Researcher: The nanobody covers two helices of a Bacteroidales DUF1987 domain-containing protein, along with neighboring loops and strands.

Target: MKRKAPVSKDLIIEATRTTLGVEYLYSKGVLRLLGDSYPENAADFFQPLLQWVNEYVRVPHEQTTVEFRVKYFNTSSSRYIFQIMEILHVFEAQGNTVQVVWRSQGQDDDMLETWRELMDELEMVYTVESE

Starting nanobody: QVQLVESGGGLVQAGGSLRLSCAASGFTYRIHLTHWYRQAPGKEREWVAAITGRKATTHYADSVKGRFTISRDNAKNTVYLQMNSLKPEDTAVYYCNVAFNDDGGREKRYWGQGTQVTVSS

Predicted starting complex, target first:
Amino acid sequence: MKRKAPVSKDLIIEATRTTLGVEYLYSKGVLRLLGDSYPENAADFFQPLLQWVNEYVRVPHEQTTVEFRVKYFNTSSSRYIFQIMEILHVFEAQGNTVQVVWRSQGQDDDMLETWRELMDELEMVYTVESE
Amino acid sequence: QVQLVESGGGLVQAGGSLRLSCAASGFTYRIHLTHWYRQAPGKEREWVAAITGRKATTHYADSVKGRFTISRDNAKNTVYLQMNSLKPEDTAVYYCNVAFNDDGGREKRYWGQGTQVTVSS
Repeated sequence: MKRKAPVSKDLIIEATRTTLGVEYLYSKGVLRLLGDSYPENAADFFQPLLQWVNEYVRVPHEQTTVEFRVKYFNTSSSRYIFQIMEILHVFEAQGNTVQVVWRSQGQDDDMLETWRELMDELEMVYTVESE
Repeated sequence: QVQLVESGGGLVQAGGSLRLSCAASGFTYRIHLTHWYRQAPGKEREWVAAITGRKATTHYADSVKGRFTISRDNAKNTVYLQMNSLKPEDTAVYYCNVAFNDDGGREKRYWGQGTQVTVSS
């Protein structure tokens, strides 16, 4: 066995200069994305996140917090972010509490407006907070 | 200031019907999501049904599917819960809850005061 610790339902991916950090914490109900997103292959990066979220929403969760600490995401990333949030919107509509938070990362407000447009399209309720 | 008022509760025989209303007033923002919840004495609050904003997509708890219908009248800013084939276990205080964003990017959630539904056998 090459594992250092017990197997977890968590999905943890370290950020790179071009791909998001991921902290999807199953038992805490925290779904966090951070950093920048312009991966060479968006499908390869995001499909595991979509799979994880689809599994997560198969059962009720009392509280789910979705946190964006994102500076930049490109068009291909926005499509996957939309799909992830669409799953969570249905989950919330089925009676599960979902809080969505965008945490501003300084003066780079261009992505906030793009992100708001995605959330508004879904009619997902959110809060914008400053760091 | 947003206020939510539920109405339409009452006493009804098993197998009967009631229509609950959730009327919103003081509204300056588009509602994104409306839920109906219920709470029976000594029990935790239970989710019943939901309707989404513009698309009006509906969702139901398994215990009420096929018997309850949620709907919305945008002209009256009112959400309804039509309850048919009522059972004694549907006895509860029914609450509506609405969620939306204000113009400052802050989520707002409001609860009504509740309306009593009593189903006699």

Modeller: All structures here are predicted, and each verdict on binding comes from computing their interfaces, not from measurement. Numbering is sequential along each chain, not an antibody scheme. The template is the best design so far.

Researcher: What does p.Lys55Arg + p.Gly105Glu do to the starting nanobody?

Modeller: It gives a predicted gain and becomes the template. In CDR3, Glu105 keeps glycine's backbone hydrogen bond with target Val128 and adds a salt bridge to Arg116 and a hydrogen bond to Tyr126. CDR2 position 55 stays marginal, so the new acid is the likelier cause.

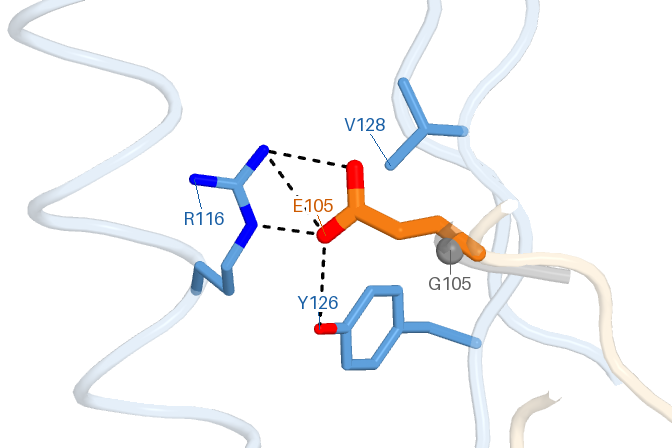
Close-up of p.Gly105Glu with target Arg116, Tyr126 and Val128 (old side chain gray, new orange, target blue). Here and below, any dashes link polar atoms that lie close in one sampled model; the description keeps to bonds found in a majority of the models.

Researcher: And p.Leu33Met + p.Arg55Pro?

Modeller: A large predicted loss, with no reliable pose to interpret. Leu33 in CDR1 rests against target Glu92 and Ala93. Methionine may fit there less well, or proline may distort CDR2.

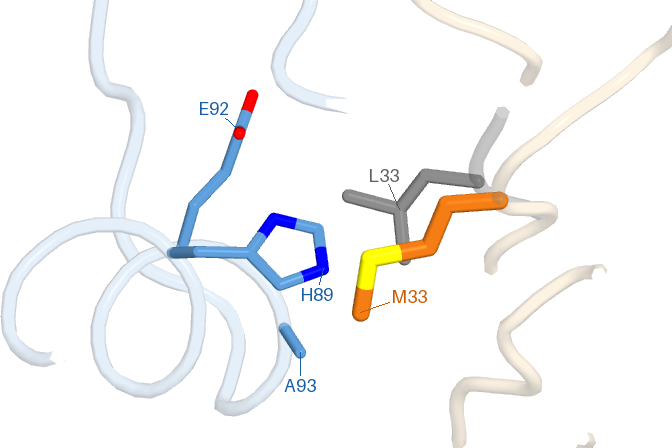
p.Leu33Met overlaid on the template pose, with target His89, Glu92 and Ala93.

Researcher: What about p.Leu33Val + p.Gly53Ser + p.Phe100Met + p.Glu105Tyr?

Modeller: This mutant underperforms badly in silico. The shorter Val33 only grazes the target, and Tyr105 loses the bonds to target Arg116 and Tyr126; both plausibly hurt. Ser53 adds a backbone hydrogen bond to target Glu123, while position 100 remains peripheral.

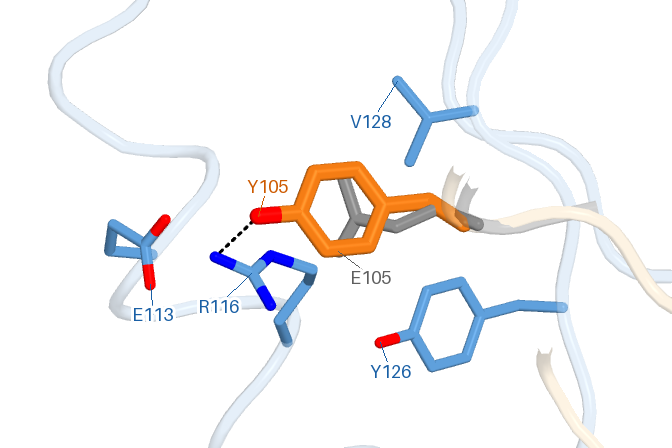
p.Glu105Tyr with target Glu113, Arg116, Tyr126 and Val128.

Researcher: How does p.Gly53Asn + p.Phe100Tyr fare?

Modeller: It is computed to be strongly unfavorable, and its placement is uncertain. The original residues only brush target Glu123 and Val125, respectively, so contacts don't explain this.

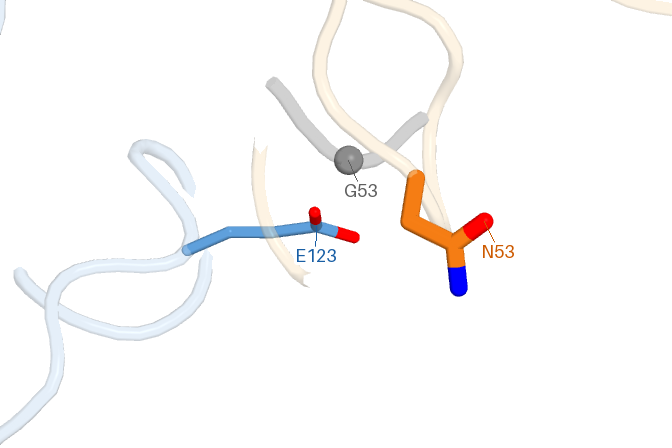
p.Gly53Asn with target Glu123.

Researcher: And p.His32Lys + p.Phe100Tyr?

Modeller: It outperforms the template in silico and replaces it. Lys32 in CDR1 retains histidine's packing on target Glu123 and Val125, adding a salt bridge to Asp120 and a hydrogen bond to the Met124 backbone. A long, positive side chain appears to suit this acidic patch. Tyr100 still hardly touches, and its presence here casts suspicion on Asn53 in the previous mutant.

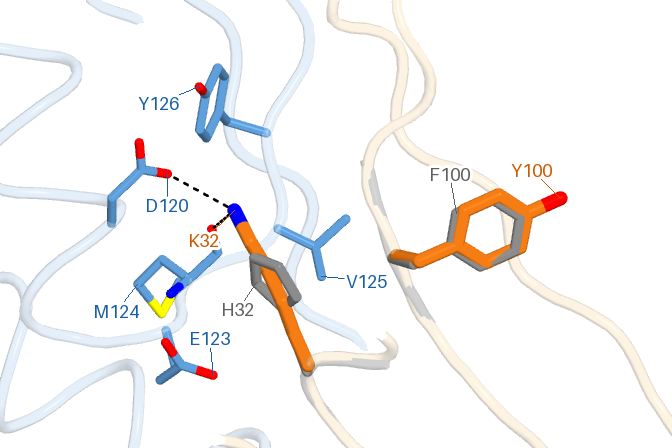
p.His32Lys + p.Phe100Tyr with target Asp120, Glu123, Met124 and Val125.

Researcher: What happens with p.Tyr29Thr + p.Gly53Ser + p.Arg55Lys + p.Glu107Gln?

Modeller: A predicted gain, so all four carry forward. Gln107 in CDR3 keeps glutamate's bonds with target Tyr126 and Thr127 and adds hydrogen bonds to the backbone of target Val98 and Val100. Unlike a carboxylate, its amide can donate to carbonyls. Ser53 and Lys55 hydrogen-bond to target Glu123, while position 29 makes no lasting contact. No mutation can be credited alone.

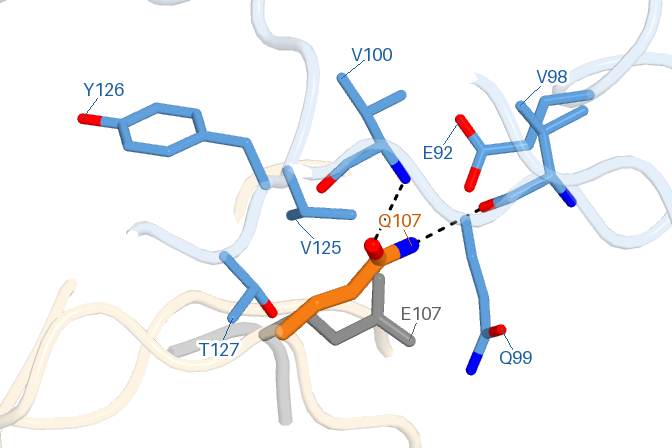
p.Glu107Gln with target Val98, Gln99, Val100, Tyr126 and Thr127.

Researcher: Consider p.Leu33Ser + p.Ala50Arg + p.Thr52Tyr + p.Ala99Phe.

Modeller: That is computed to be highly unfavorable, without a dependable pose. Binder Ala50 and Ala99 lie against target Ala93 and Val125, respectively, so bulky replacements may clash. Position 52 also grows, while serine removes leucine's nonpolar bulk.

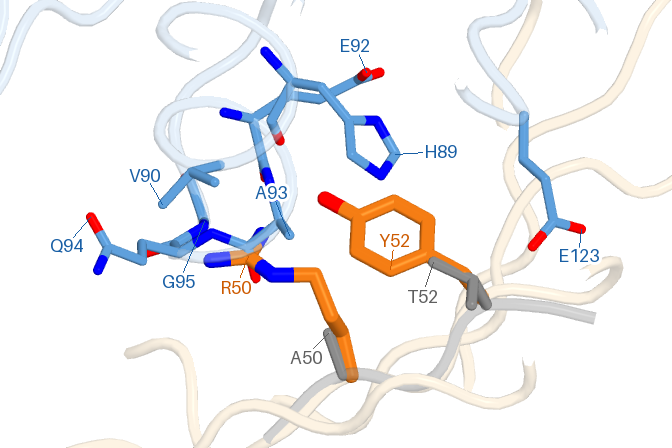
p.Thr52Tyr + p.Ala50Arg overlaid on the template pose, with target His89, Ala93 and Glu123.

Researcher: And p.Leu33Asp + p.Ser53Ala?

Modeller: The predicted loss is large, and the docking is unresolved. Aspartate would put negative charge beside target Glu92, and alanine lacks the hydroxyl that bonds to target Glu123.

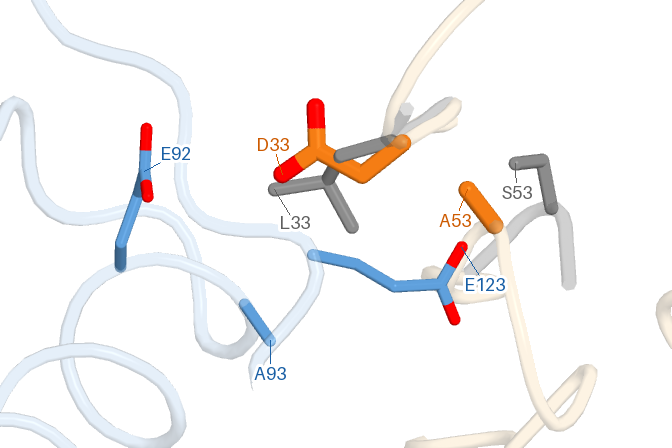
p.Leu33Asp + p.Ser53Ala overlaid on the template pose, with target Glu92, Ala93 and Glu123.

Researcher: What about p.Leu33Arg + p.Thr52Arg?

Modeller: It underperforms in silico. Arg33 forms a salt bridge with target Glu92, Arg52 forms one with Glu86, and both hydrogen-bond to His89. But leucine's packing on target Ala93 disappears, as does binder Arg109's bond to the Val98 backbone. The new charge pairs apparently don't compensate.

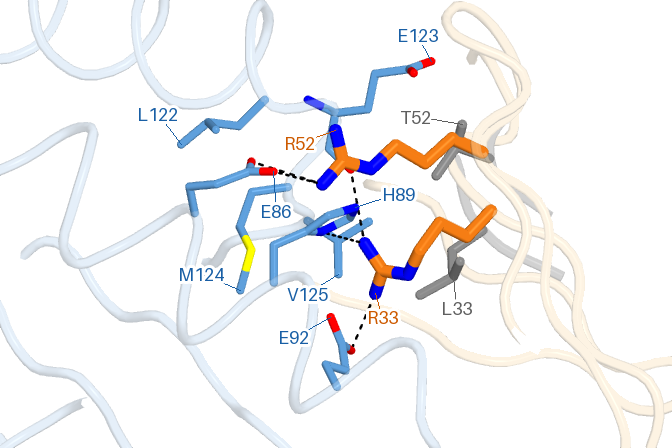
p.Leu33Arg + p.Thr52Arg with target Glu86, His89 and Glu92.

Researcher: How about p.Ser53Tyr + p.His59Leu?

Modeller: This pair is computed to be unfavorable. In CDR2, Leu59 keeps histidine's contact with target Ala93 and adds Gln94. Tyr53 retains only the backbone bond to target Glu123, and binder Arg30 loses its salt bridge to that residue, which may explain the decline.

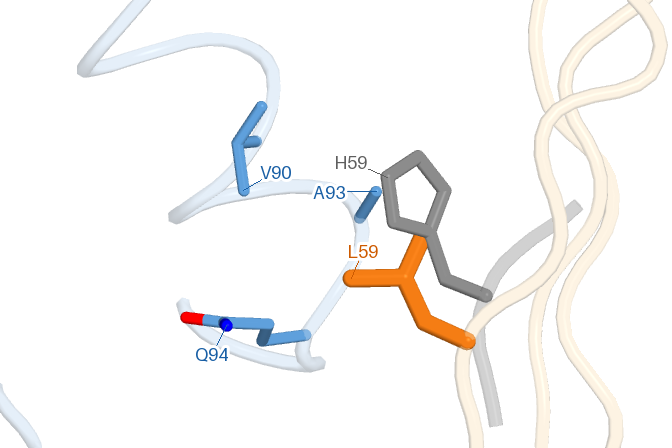
p.His59Leu with target Val90, Ala93 and Gln94.

Researcher: What does p.Asn101Tyr + p.Gln107Ile do?

Modeller: It brings a large predicted loss and no trustworthy pose. Both CDR3 amides sit against target Val125 and Tyr126 and hydrogen-bond to the target's backbone. The bulkier or nonpolar replacements probably cannot reproduce that network.

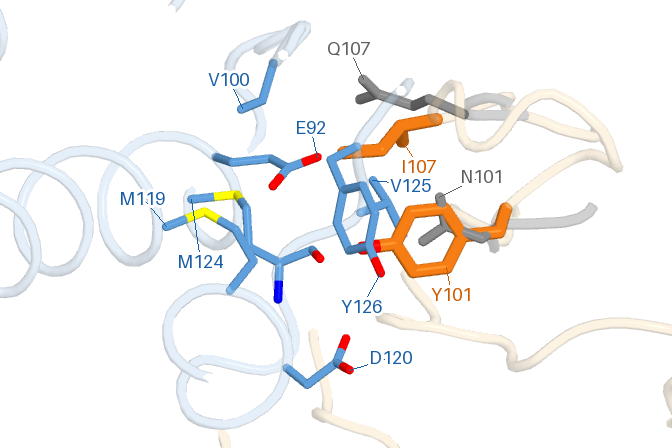
p.Gln107Ile + p.Asn101Tyr overlaid on the template pose, with target Val100, Val125 and Tyr126.

Researcher: And p.Leu33Phe + p.His35Arg?

Modeller: The prediction is essentially unchanged, so the template stays. Phe33 trades target Ala93 for His89 and Val125 while keeping Glu92. Nearby Arg35 still packs on target Ala93 and bonds to the backbone of Glu92 and Asn96. An aromatic at 33 is thus tolerated, at least with this partner.

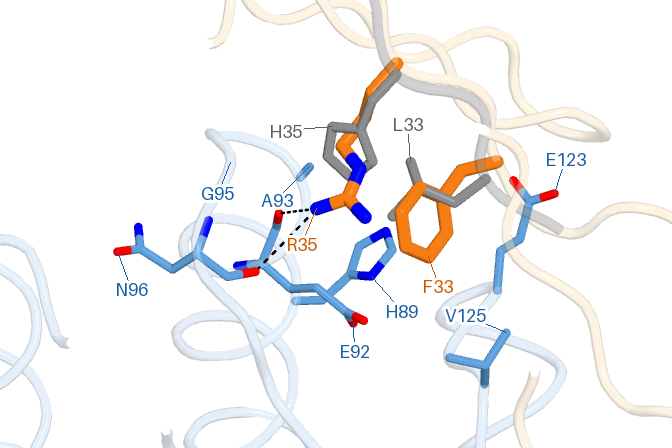
p.His35Arg + p.Leu33Phe with target His89, Glu92, Ala93, Asn96 and Val125.

Researcher: What about p.Ala99Ser + p.Asn101Tyr?

Modeller: It underperforms severely in silico, with no settled pose. Serine puts a polar group against target Val125, and tyrosine again displaces the amide that bonds to Tyr126. The shared mutation makes position 101 the stronger suspect.

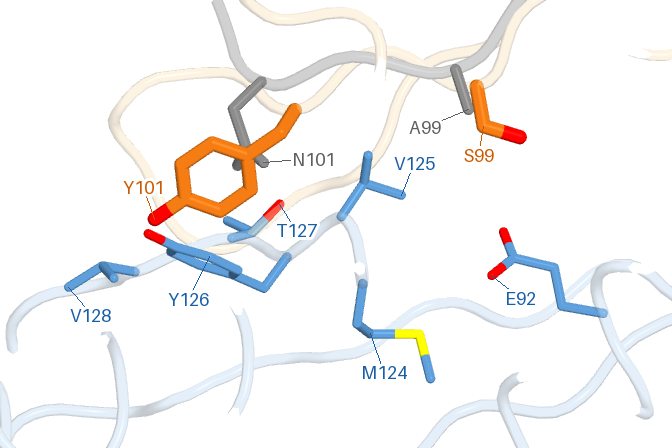
p.Asn101Tyr + p.Ala99Ser overlaid on the template pose, with target Val125 and Tyr126.

Researcher: How does p.Thr52Asn + p.Ala56Lys fare?

Modeller: It is computed to be favorable and becomes the template. In CDR2, Asn52 hydrogen-bonds to target His89, which threonine only skimmed, and binder His35 gains a bond to the Ala93 backbone. Position 56 has no steady contact either way, though lysine's charge could complement this acidic surface.

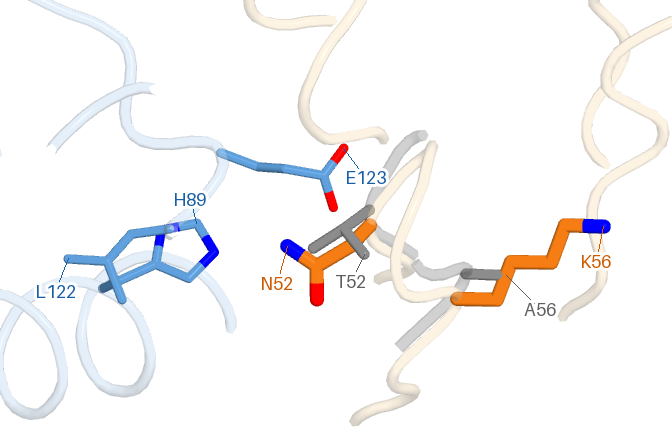
p.Thr52Asn + p.Ala56Lys with target His89, Leu122 and Glu123.

Researcher: And p.His59Asn + p.Asn101Trp?

Modeller: A large predicted loss, leaving the pose in doubt. Tryptophan may be too big for asparagine's place against target Val125 and Tyr126, while Asn59 may give up histidine's packing on Ala93 and Gln94.

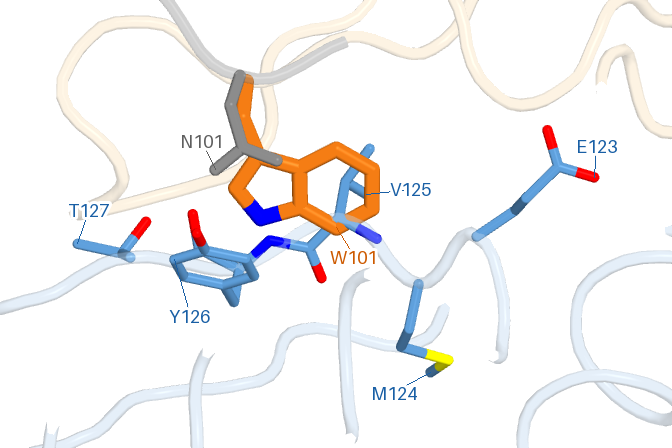
p.Asn101Trp overlaid on the template pose, with target Val125 and Tyr126.

Researcher: What of p.Arg30Ser + p.Arg54Ile + p.Asn101Leu + p.Glu105Pro?

Modeller: The mutant falls far below the template in silico and has no credible pose. It removes the charges pairing with target Glu123, Glu121 and Arg116, plus the amide at 101. Proline also lacks a backbone NH for pairing with the target strand.

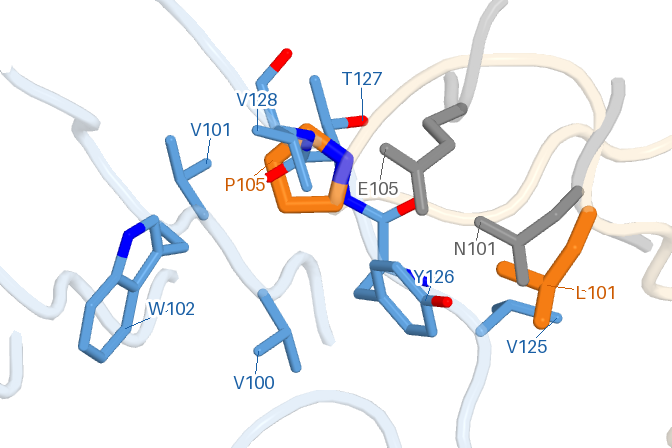
p.Glu105Pro + p.Asn101Leu overlaid on the template pose, with target Val125, Tyr126 and Val128.

Researcher: And p.Arg30Pro + p.Ser53Gly + p.Thr57Ile + p.Tyr100Phe?

Modeller: It is computed to be about neutral, so the template stands. Pro30 gives up the salt bridge to target Glu123, and binder Arg54 swaps its Glu121 bridge for a bond to the Asp120 backbone. Positions 53, 57 and 100 make little or no contact before or after. These two bridges seem dispensable here.

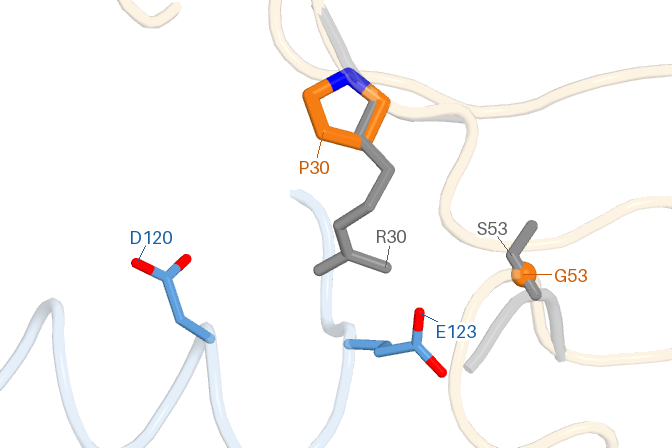
p.Ser53Gly + p.Arg30Pro with target Asp120 and Glu123.

Researcher: Which design is best overall?

Modeller: The template that gained Asn52 and Lys56. It far outperforms the start in silico, with a confidently predicted interface.

Final nanobody: QVQLVESGGGLVQAGGSLRLSCAASGFTTRIKLTHWYRQAPGKEREWVAAINSRKKTTHYADSVKGRFTISRDNAKNTVYLQMNSLKPEDTAVYYCNVAYNDDGERQKRYWGQGTQVTVSS

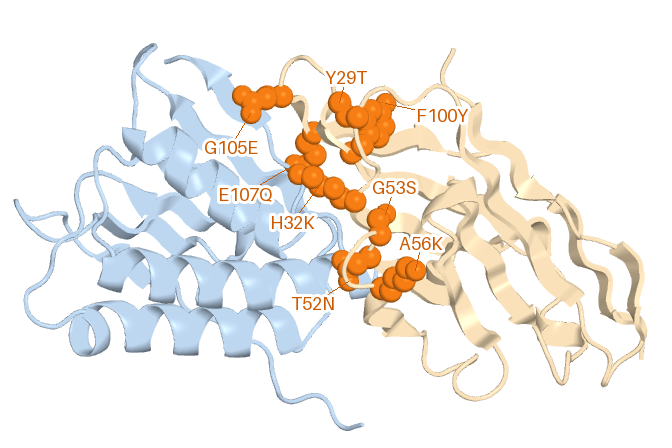
The final complex, target pale blue and binder pale orange, with side chains that differ from the start as orange spheres.

Researcher: What does this target want from a binder?

Modeller: The predictions favor positive side chains, notably Lys32 and Arg54, along the target's acidic stretch from Asp120 to Glu123, and an acid at 105 facing target Arg116. They favor amides at 101 and 107 to bond with exposed target backbone, and another at 52 for His89. Near target Glu92 and Ala93, they favor a sizable hydrophobe at 33, leucine or possibly phenylalanine.

Most of these preferences are inferred from combined mutations. With that caveat, the predictions argue against replacing Asn101 with hydrophobic or aromatic residues, shrinking or charging position 33, exceeding serine's size at 53, and crowding binder Ala50 and Ala99.